A protein surface that mixes oily side chains, charged groups and exposed backbone poses a chemical problem. A binder has to cover the oily parts closely while leaving no polar group buried without a partner. Here that surface belongs to the N-terminal domain of a bacterial resolvase, and the binder is a nanobody of 114 residues. Nothing below is measured: the structures are predicted, and each outcome comes from comparing how the modelled interfaces score.

Target sequence: MFRAGLYARVSTDDQQTMPLQIRALREYTVRRGWMIALQVKEIGSGASERQLREKLLEAARRREIDVVLVWRLDRWGRSVADLLATLQELEHLGVGFVSLTEALDL

Starting nanobody: DVQLQESGGGLVQAGGSLRLSCAASGSFSSFFMVGWWRQAPGKEREFVARIVRGRPPELADSVKGRFTISIDSAENTLALQMNRLKPEDTAVYYCFALKFREYWGQGTQVTVSS

Co-folded model of the target and the binder:
């Protein structure tokens, strides 16, 4: 069973778009026959800390998920350095990362 | 930009064998996941086989024991060996690769006659 961790984040001013992100992430997962093992929703302003994202990183460290899904890269990373550090950790753990709306060239 | 191209499809009698290949413009070993999906007429695309980096190959229950998936690092190709083919295996077969986003091939037709 291939297990996905879903991460959705919106600003406090844009909370109405949360259901759209969740729907897109869940539909992507279902079309692939993947199990949704964890779903994390976070509301924050600007470059604020992503405290609930840590739940997904902990699940990855415990080998409870196989892939992390986000709508866009800026939902996951608060800076380029943050993004690269967390993606590097996921790669080290053997956990995939997918951004639904952006190509990522590394 | 990764491009995937399947080859090796065709018409085969039930009980026969085919070997599909997928060539990529980038290294297959660099992907998190690579694999094969198929779509039969009037049906949704369904999982056939995959290789996740650092894990043994996985196959759908419907093809276990009949199909084998492998990566040829020297030729940089992903292969699907299909043995003991059944009419139910008739479909367009798509090469699939995942690294931060999905990449799909154009598909190759496999037709199994009874």
């Amino acid at each position: 069973m291939f297990r996905a961790g879903l991460y959705a984040r919106v600003s406090t001013d844009d909370q109405q778009t949360m259901p759209l992100q969740i729907r897109a992430l869940r539909e992507y997962t279902v079309r692939r026959g993947w199990m949704i093992a964890l779903q994390v929703k976070e509301i924050g302003s600007g470059a604020s800390e992503r405290q609930l994202r840590e739940k997904l990183l902990e699940a990855a460290r415990r080998r409870e998920i196989d892939v992390v899904l986000v709508w866009r890269l800026d939902r996951w990373g608060r800076s380029v350095a943050d993004l690269l550090a967390t993606l590097q950790e996921l790669e080290h753990l053997g956990v995939g990362f997918v951004s639904l709306t952006e190509a990522l060239d590394l | 930009d990764v491009q995937l191209q399947e080859s090796g499809g065709g018409l085969v009698q039930a009980g026969g064998s085919l070997r599909l290949s997928c060539a990529a413009s980038g290294s297959f070993s660099s992907f998190f996941m690579v694999g094969w999906w198929r779509q039969a007429p009037g049906k949704e695309r369904e999982f056939v086989a995959r290789i996740v980096r650092g894990r043994p190959p996985e196959l759908a229950d419907s093809v276990k024991g009949r199909f084998t998936i492998s990566i040829d690092s020297a030729e940089n190709t992903l292969a699907l060996q299909m043995n003991r083919l059944k009419p139910e295996d008739t479909a367009v077969y798509y090469c699939f690769a995942l690294k931060f986003r999905e990449y799909w091939g154009q598909g190759t037709q496999v037709t199994v006659s009874s």

Residues are numbered sequentially along each chain, not by an antibody scheme. At the start, the nanobody's CDR1 and CDR2 loops gather around the target's Phe2, while CDR3 lies along the strand that includes target Phe97 to Ser99. Every mutation is in the nanobody and is made on the best design so far.

What happens with Met33Glu/Leu98Phe, in CDR1 and CDR3? The variant scores far below the starting design. Met33 originally rests against target Phe2 and Leu98 against target Val98, but the mutant cannot be placed reliably on the target. A charge beside an aromatic ring could be costly, as could extra bulk beside the strand, and the pairing leaves the cause open.

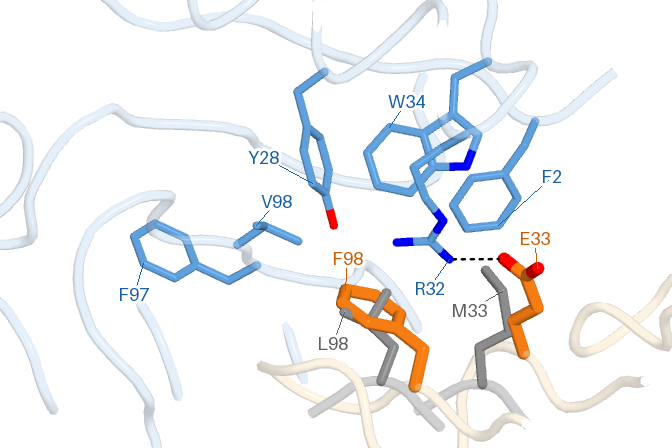
Met33Glu/Leu98Phe is shown near target Phe2 and Val98, with old side chains gray, new ones orange and target residues blue. Each close-up shows one of several predicted models, with close polar atoms joined by dashes; the text goes by what most predictions agree on, which may be fewer bonds.

How does Phe32Leu/Arg50Glu, in CDR1 and CDR2, compare? It is far inferior by the score. In the starting design, Phe32 covers target Phe2, Val95 and Gly96, and Arg50 also leans on Phe2. The variant has no dependable bound structure, perhaps because it removes a ring and reverses a charge around the same target residue.

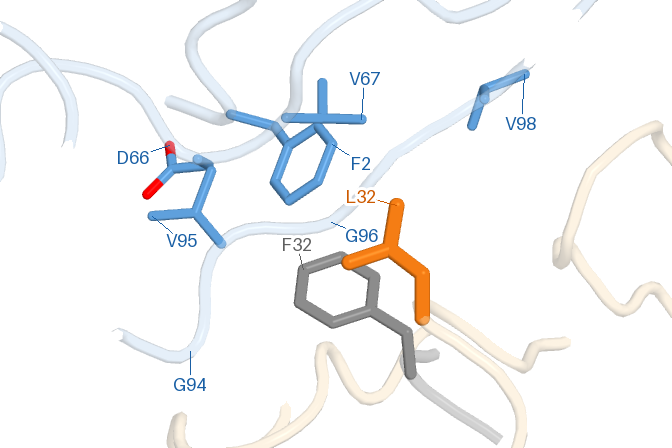
Phe32Leu is shown with target Phe2, Val95 and Gly96.

And the chemically modest CDR3 pair Arg101Lys/Glu102Gln? It is predicted to weaken binding greatly. Nanobody Arg101 touches target Ala103, while nanobody Glu102 hydrogen-bonds to target Tyr28 and forms a salt bridge with target Arg32. The new complex is too uncertain to read. Neutral glutamine cannot make that salt bridge, a plausible cause, though the lysine may contribute.

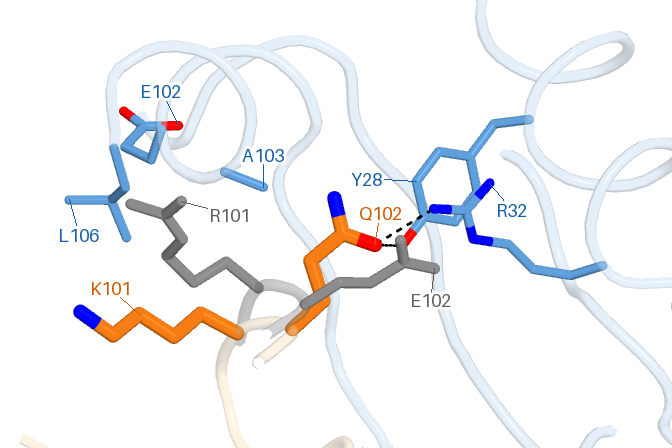
Arg101Lys/Glu102Gln is shown with target Tyr28, Arg32 and Ala103.

What comes of replacing two arginines, as Arg50Thr/Arg101Phe? The result falls far below the starting design in score. These arginines meet target Phe2 and Ala103 respectively, and without them no trustworthy arrangement emerges. The mutations act on separate parts of the site, so this says little about either alone.

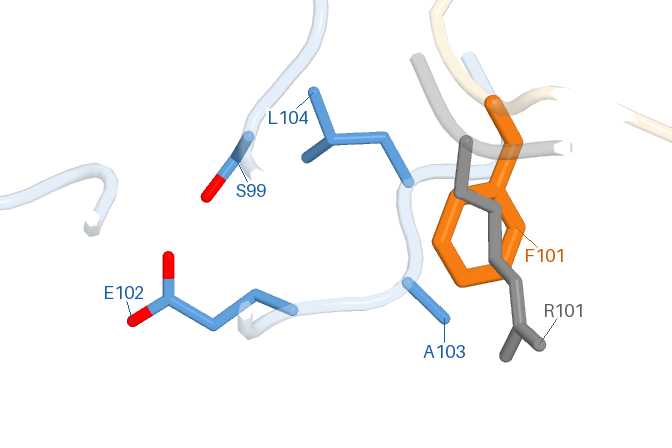
Arg101Phe is shown beside target Ser99, Glu102, Ala103 and Leu104.

Where does Leu98Ile/Phe100Tyr, within CDR3, land? It scores above the starting design and becomes the best design so far. Ile98 keeps the contact with target Val98 and adds Trp34. Tyr100 stays against target Phe97, Leu104 and Leu106 and also reaches Leu87, retaining the backbone hydrogen bond to Ser99 though not the one to Phe97. Both side chains seem to fit this hydrophobic surface more fully, and either could supply the gain.

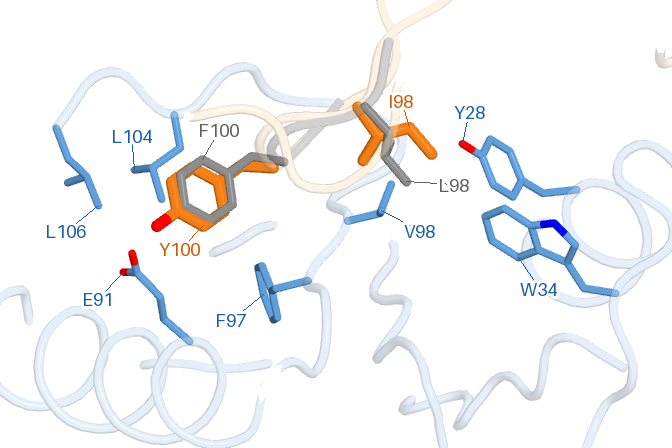
Leu98Ile/Phe100Tyr is shown with target Trp34, Phe97, Val98, Leu104 and Leu106.

With those mutations carried forward, what does Phe32Trp/Ile98Val do? It is inferior by the score. Trp32 keeps target Phe2 and Gly96 and exchanges Val95 for Trp34 and Val67, while nanobody Arg55 gains contact with Phe2. The shorter Val98, however, loses target Trp34 and only grazes the target's own Val98. Thinner packing there may outweigh the new contacts, or tryptophan may be an awkward fit.

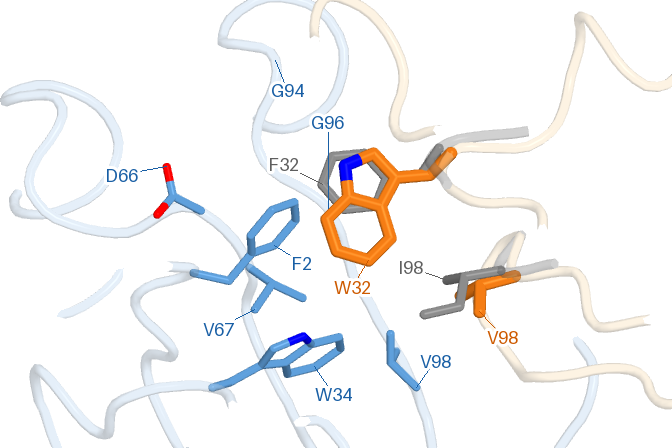
Phe32Trp/Ile98Val is shown with target Phe2, Trp34, Val67 and Val98.

What about Phe32Glu/Ile98Leu at the same two positions? Binding is predicted to weaken sharply, and the nanobody's placement becomes uncertain. Leucine merely restores the starting residue in place of the isoleucine that touches target Trp34 and Val98. Suspicion therefore falls more on Glu32, which brings a carboxylate to the nonpolar patch of target Phe2, Val95 and Gly96.

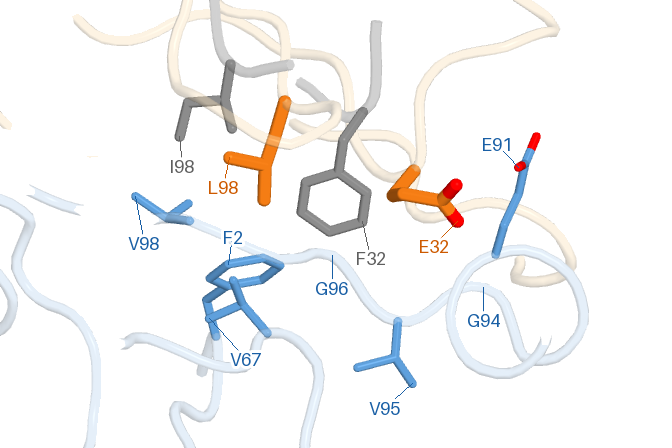
Phe32Glu/Ile98Leu is shown with target Phe2, Val95, Gly96 and Val98.

How does Arg101Tyr fare on its own? It is superior by the score and is carried forward. Where arginine touches only target Ala103, tyrosine lies along the loop formed by target Leu100, Thr101, Glu102 and Ala103. Elsewhere, nanobody Tyr100 gains a hydrogen bond to target Glu91 and Arg50 gains one to the backbone of target Arg32, while Ile98 loses target Trp34. The credit belongs to this single mutation, whose broad, flat side chain probably covers the loop better and helps seat its neighbour.

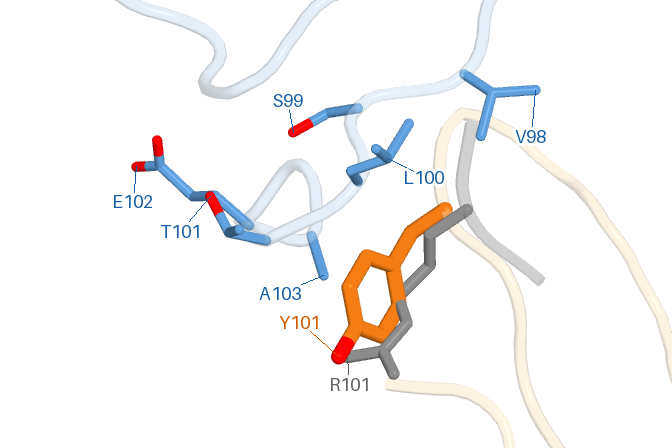
Arg101Tyr is shown against the target stretch from Val98 to Ala103.

What is the effect of Phe32Tyr/Tyr101Gln? This variant scores below the best design so far. Tyr32 keeps target Phe2 and Gly96, trades Val67 for Val95 and hydrogen-bonds to the backbone of Asp66. Gln101 bonds to the backbone of target Ala103 but gives up the rest of the loop. Ile98 regains target Trp34, while the bonds from Arg50 to target Arg32 and from Tyr100 to target Glu91 disappear. The new hydrogen bonds apparently do not repay those losses.

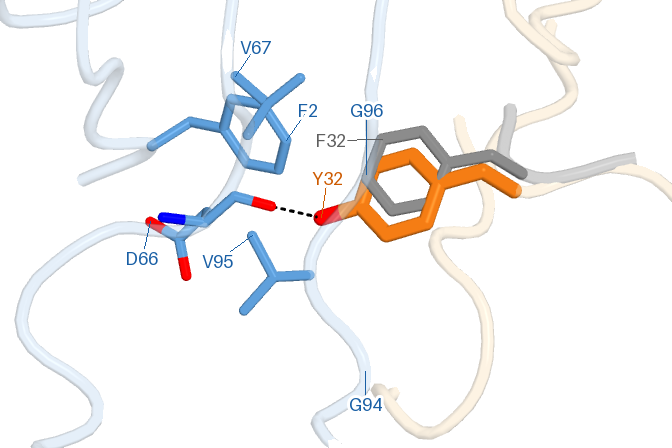
Phe32Tyr is shown with target Phe2, Asp66, Val67, Val95 and Gly96.

What follows from Ser29Leu/Glu58Tyr, in CDR1 and CDR2? The pair is predicted to strengthen binding, and the variant becomes the best design so far. Neither position touches the target consistently, before or after, and nanobody Arg50 loses its hydrogen bond to the backbone of target Arg32. The contacts do not explain this gain.

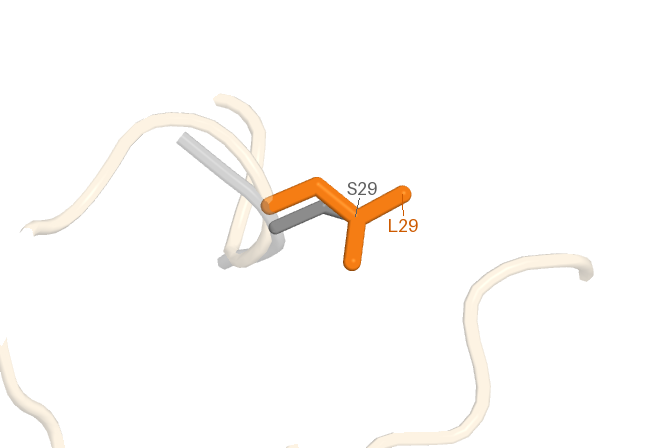
Ser29Leu is shown with no target residue near enough to be drawn.

Building on that design, how does Met33Glu/Tyr101Gly turn out? It is far inferior by the score, with no reliable model of the complex. Met33 by now lies against target Phe2 and Trp34, unpromising company for a negative charge. Glycine, meanwhile, removes the whole side chain covering the target loop from Leu100 to Ala103. Either change could be enough.

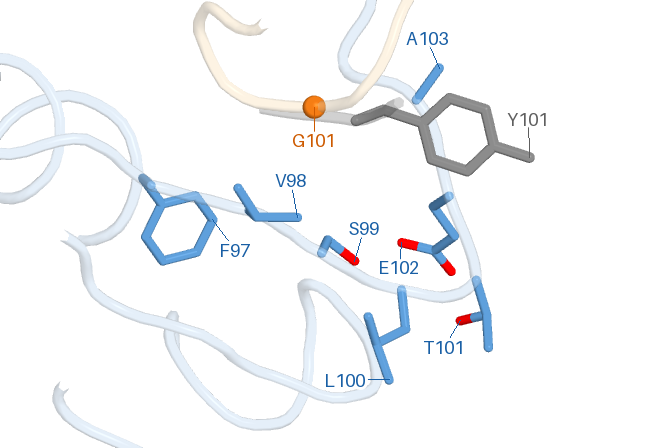
Tyr101Gly is shown beside target Leu100, Thr101, Glu102 and Ala103.

What if CDR2 and CDR3 change together, as Arg55Tyr/Tyr100Phe? The variant scores far below the best design so far, and its position on the target is unresolved. Arg55 normally touches target Phe2 and forms a salt bridge with Asp66, while Tyr100 hydrogen-bonds to target Glu91. Tyrosine lacks the charge for the former bond and phenylalanine the hydroxyl for the latter, so both losses may matter.

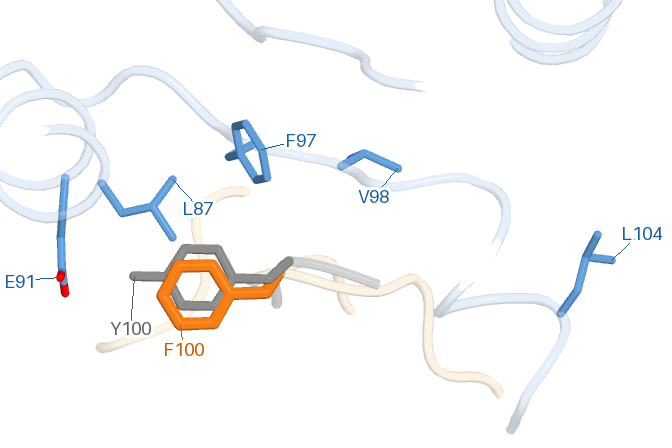
Tyr100Phe is shown with target Leu87, Glu91, Phe97 and Leu104.

How does the interface respond to Met33Lys/Arg50Ser? Predicted binding is much weaker. Lys33 only brushes target Phe2 and Trp34, which methionine covers well. Arg50 makes glancing contact with target Phe2, Arg32 and Trp34, and serine makes none that persists. Exchanging a hydrophobic side chain for a charged one probably hurts here, although the arginine may matter more than its light contacts suggest.

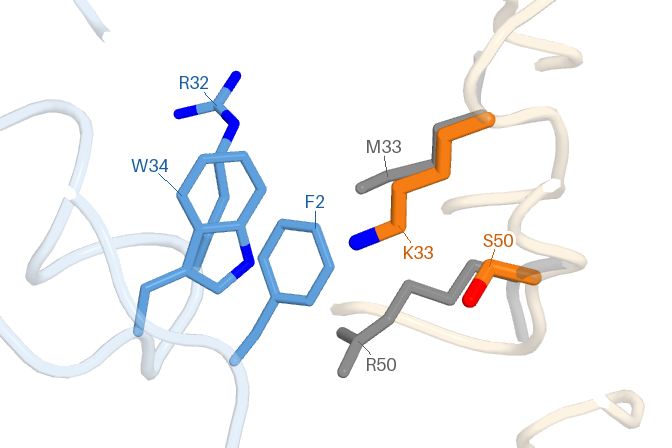
Met33Lys/Arg50Ser is shown with target Phe2, Arg32 and Trp34.

What does Phe32Ser/Tyr103Leu, in CDR1 and CDR3, bring? By the score, it is far inferior. Ser32 touches target Phe2 and Val95 but loses Val67 and Gly96, and Leu103 gives up tyrosine's faint contact with target Ala103. Nanobody Arg53 now meets target Gly94, and Arg55 bonds to the backbone of target Met1 while coming close to the like-charged Arg3. Tyr100 loses its hold on target Phe97 and its backbone bonds to the strand. Removing the ring at position 32 may let the whole nanobody shift.

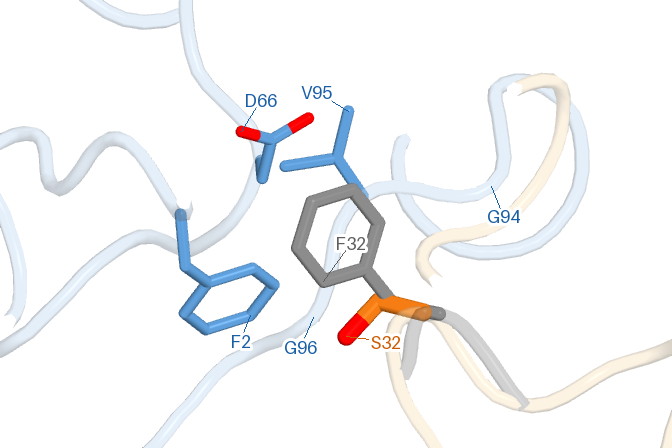
Phe32Ser is shown near target Phe2, Val95 and Gly96, with the old binder laid onto the new pose.

And Arg55Asn/Tyr100Phe, which revisits an earlier pair of positions? It scores well below the best design so far, a large drop. Asn55 loses arginine's contacts with target Phe2 and Asp66, including the salt bridge. Phe100 still fits against target Leu87, Phe97 and Leu104 and keeps its backbone bonds, but cannot bond to Glu91. Since that packing survives, the polar links look important, though their shares cannot be separated.

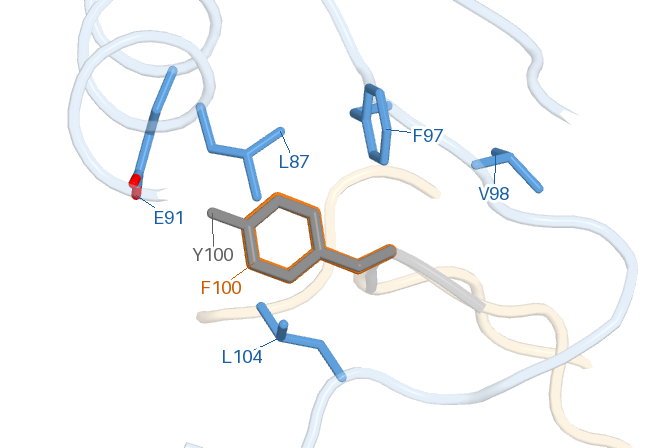
Tyr100Phe is shown among target Leu87, Glu91, Phe97, Val98 and Leu104.

Where does the CDR3 pair Tyr101His/Tyr103Ile leave the design? It is predicted to weaken binding substantially. His101 touches only target Ala103, rather than the whole loop, and Ile103 has no lasting contact. Nanobody Tyr100 also loses its hydrogen bonds to target Glu91 and the Phe97 backbone. The smaller, more polar ring seems a poor substitute, although Tyr103 may have a supporting role.

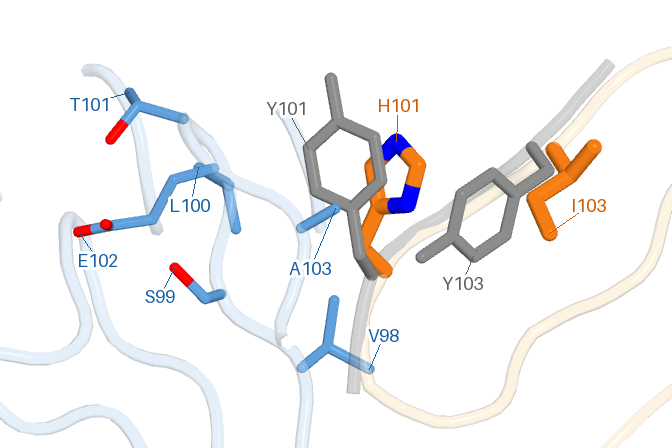
Tyr101His/Tyr103Ile is shown with the target stretch from Val98 to Ala103.

What does Pro57Ala do in CDR2? The score is essentially unchanged, and proline is retained. Neither residue makes persistent contact with the target, and the loop appears not to depend on proline's rigidity.

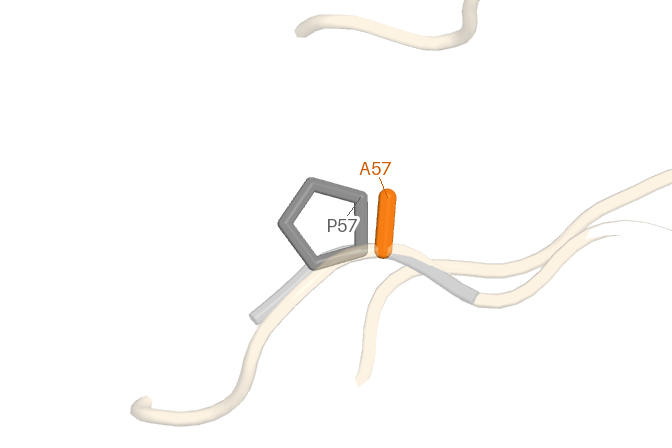
Pro57Ala is shown without target residues, as none lies close enough.

How does the single mutation Tyr101Asp compare? It scores far below the best design so far and yields no credible bound structure. Aspartate is too short to cover the target loop as tyrosine does, and its charge may be repelled by the target's Glu102. Whatever the mechanism, this position alone accounts for the drop.

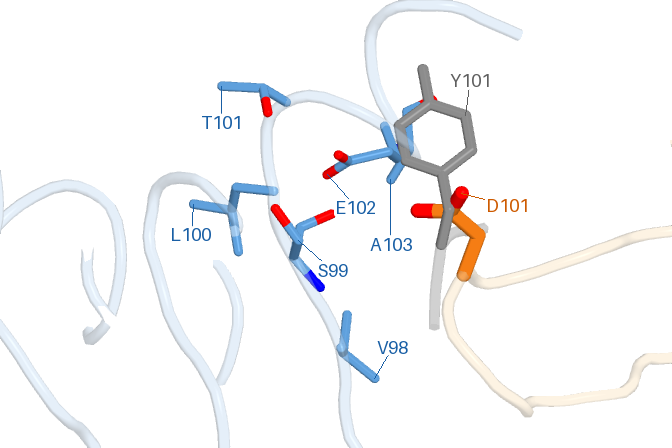
Tyr101Asp is shown beside target Leu100, Thr101, Glu102 and Ala103.

The best design overall carries Ser29Leu/Glu58Tyr/Leu98Ile/Phe100Tyr/Arg101Tyr. It scores far above the starting nanobody, and its interface is predicted with confidence.

Final sequence: DVQLQESGGGLVQAGGSLRLSCAASGSFLSFFMVGWWRQAPGKEREFVARIVRGRPPYLADSVKGRFTISIDSAENTLALQMNRLKPEDTAVYYCFAIKYYEYWGQGTQVTVSS

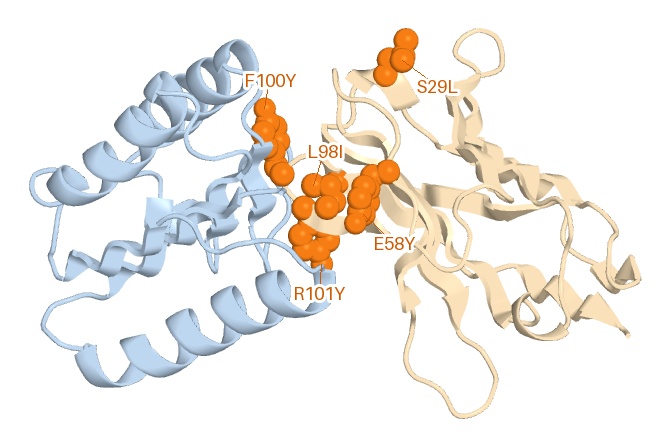
The final complex is shown with the target pale blue, the nanobody pale orange and side chains that differ from the start as orange spheres.

What, then, does this target want? The predictions favor a CDR3 with tyrosines at positions 100 and 101. Tyr100 fits against target Leu87, Phe97 and Leu104, bonds to Glu91 and pairs with the strand's backbone. Tyr101 covers the target loop from Leu100 to Ala103 and has the clearest support, from single mutations. The predictions also favor hydrophobic side chains around target Phe2, namely the nanobody's Phe32 and Met33, with Val52 alongside and framework Trp37 against target Arg31 and Arg32. Complementary charges flank this core: nanobody Arg55 pairs with target Asp66, and nanobody Glu102 with target Arg32 and Tyr28. Ile98, Leu29 and Tyr58 are worth keeping, though their individual contributions are unknown.

The predictions disfavor charges at nanobody positions 32 and 33, small or acidic residues at 101, loss of either salt bridge and replacement of Arg50. Apart from the aspartate at 101, these warnings rest on paired mutations, so they remain inferences about which change does the harm.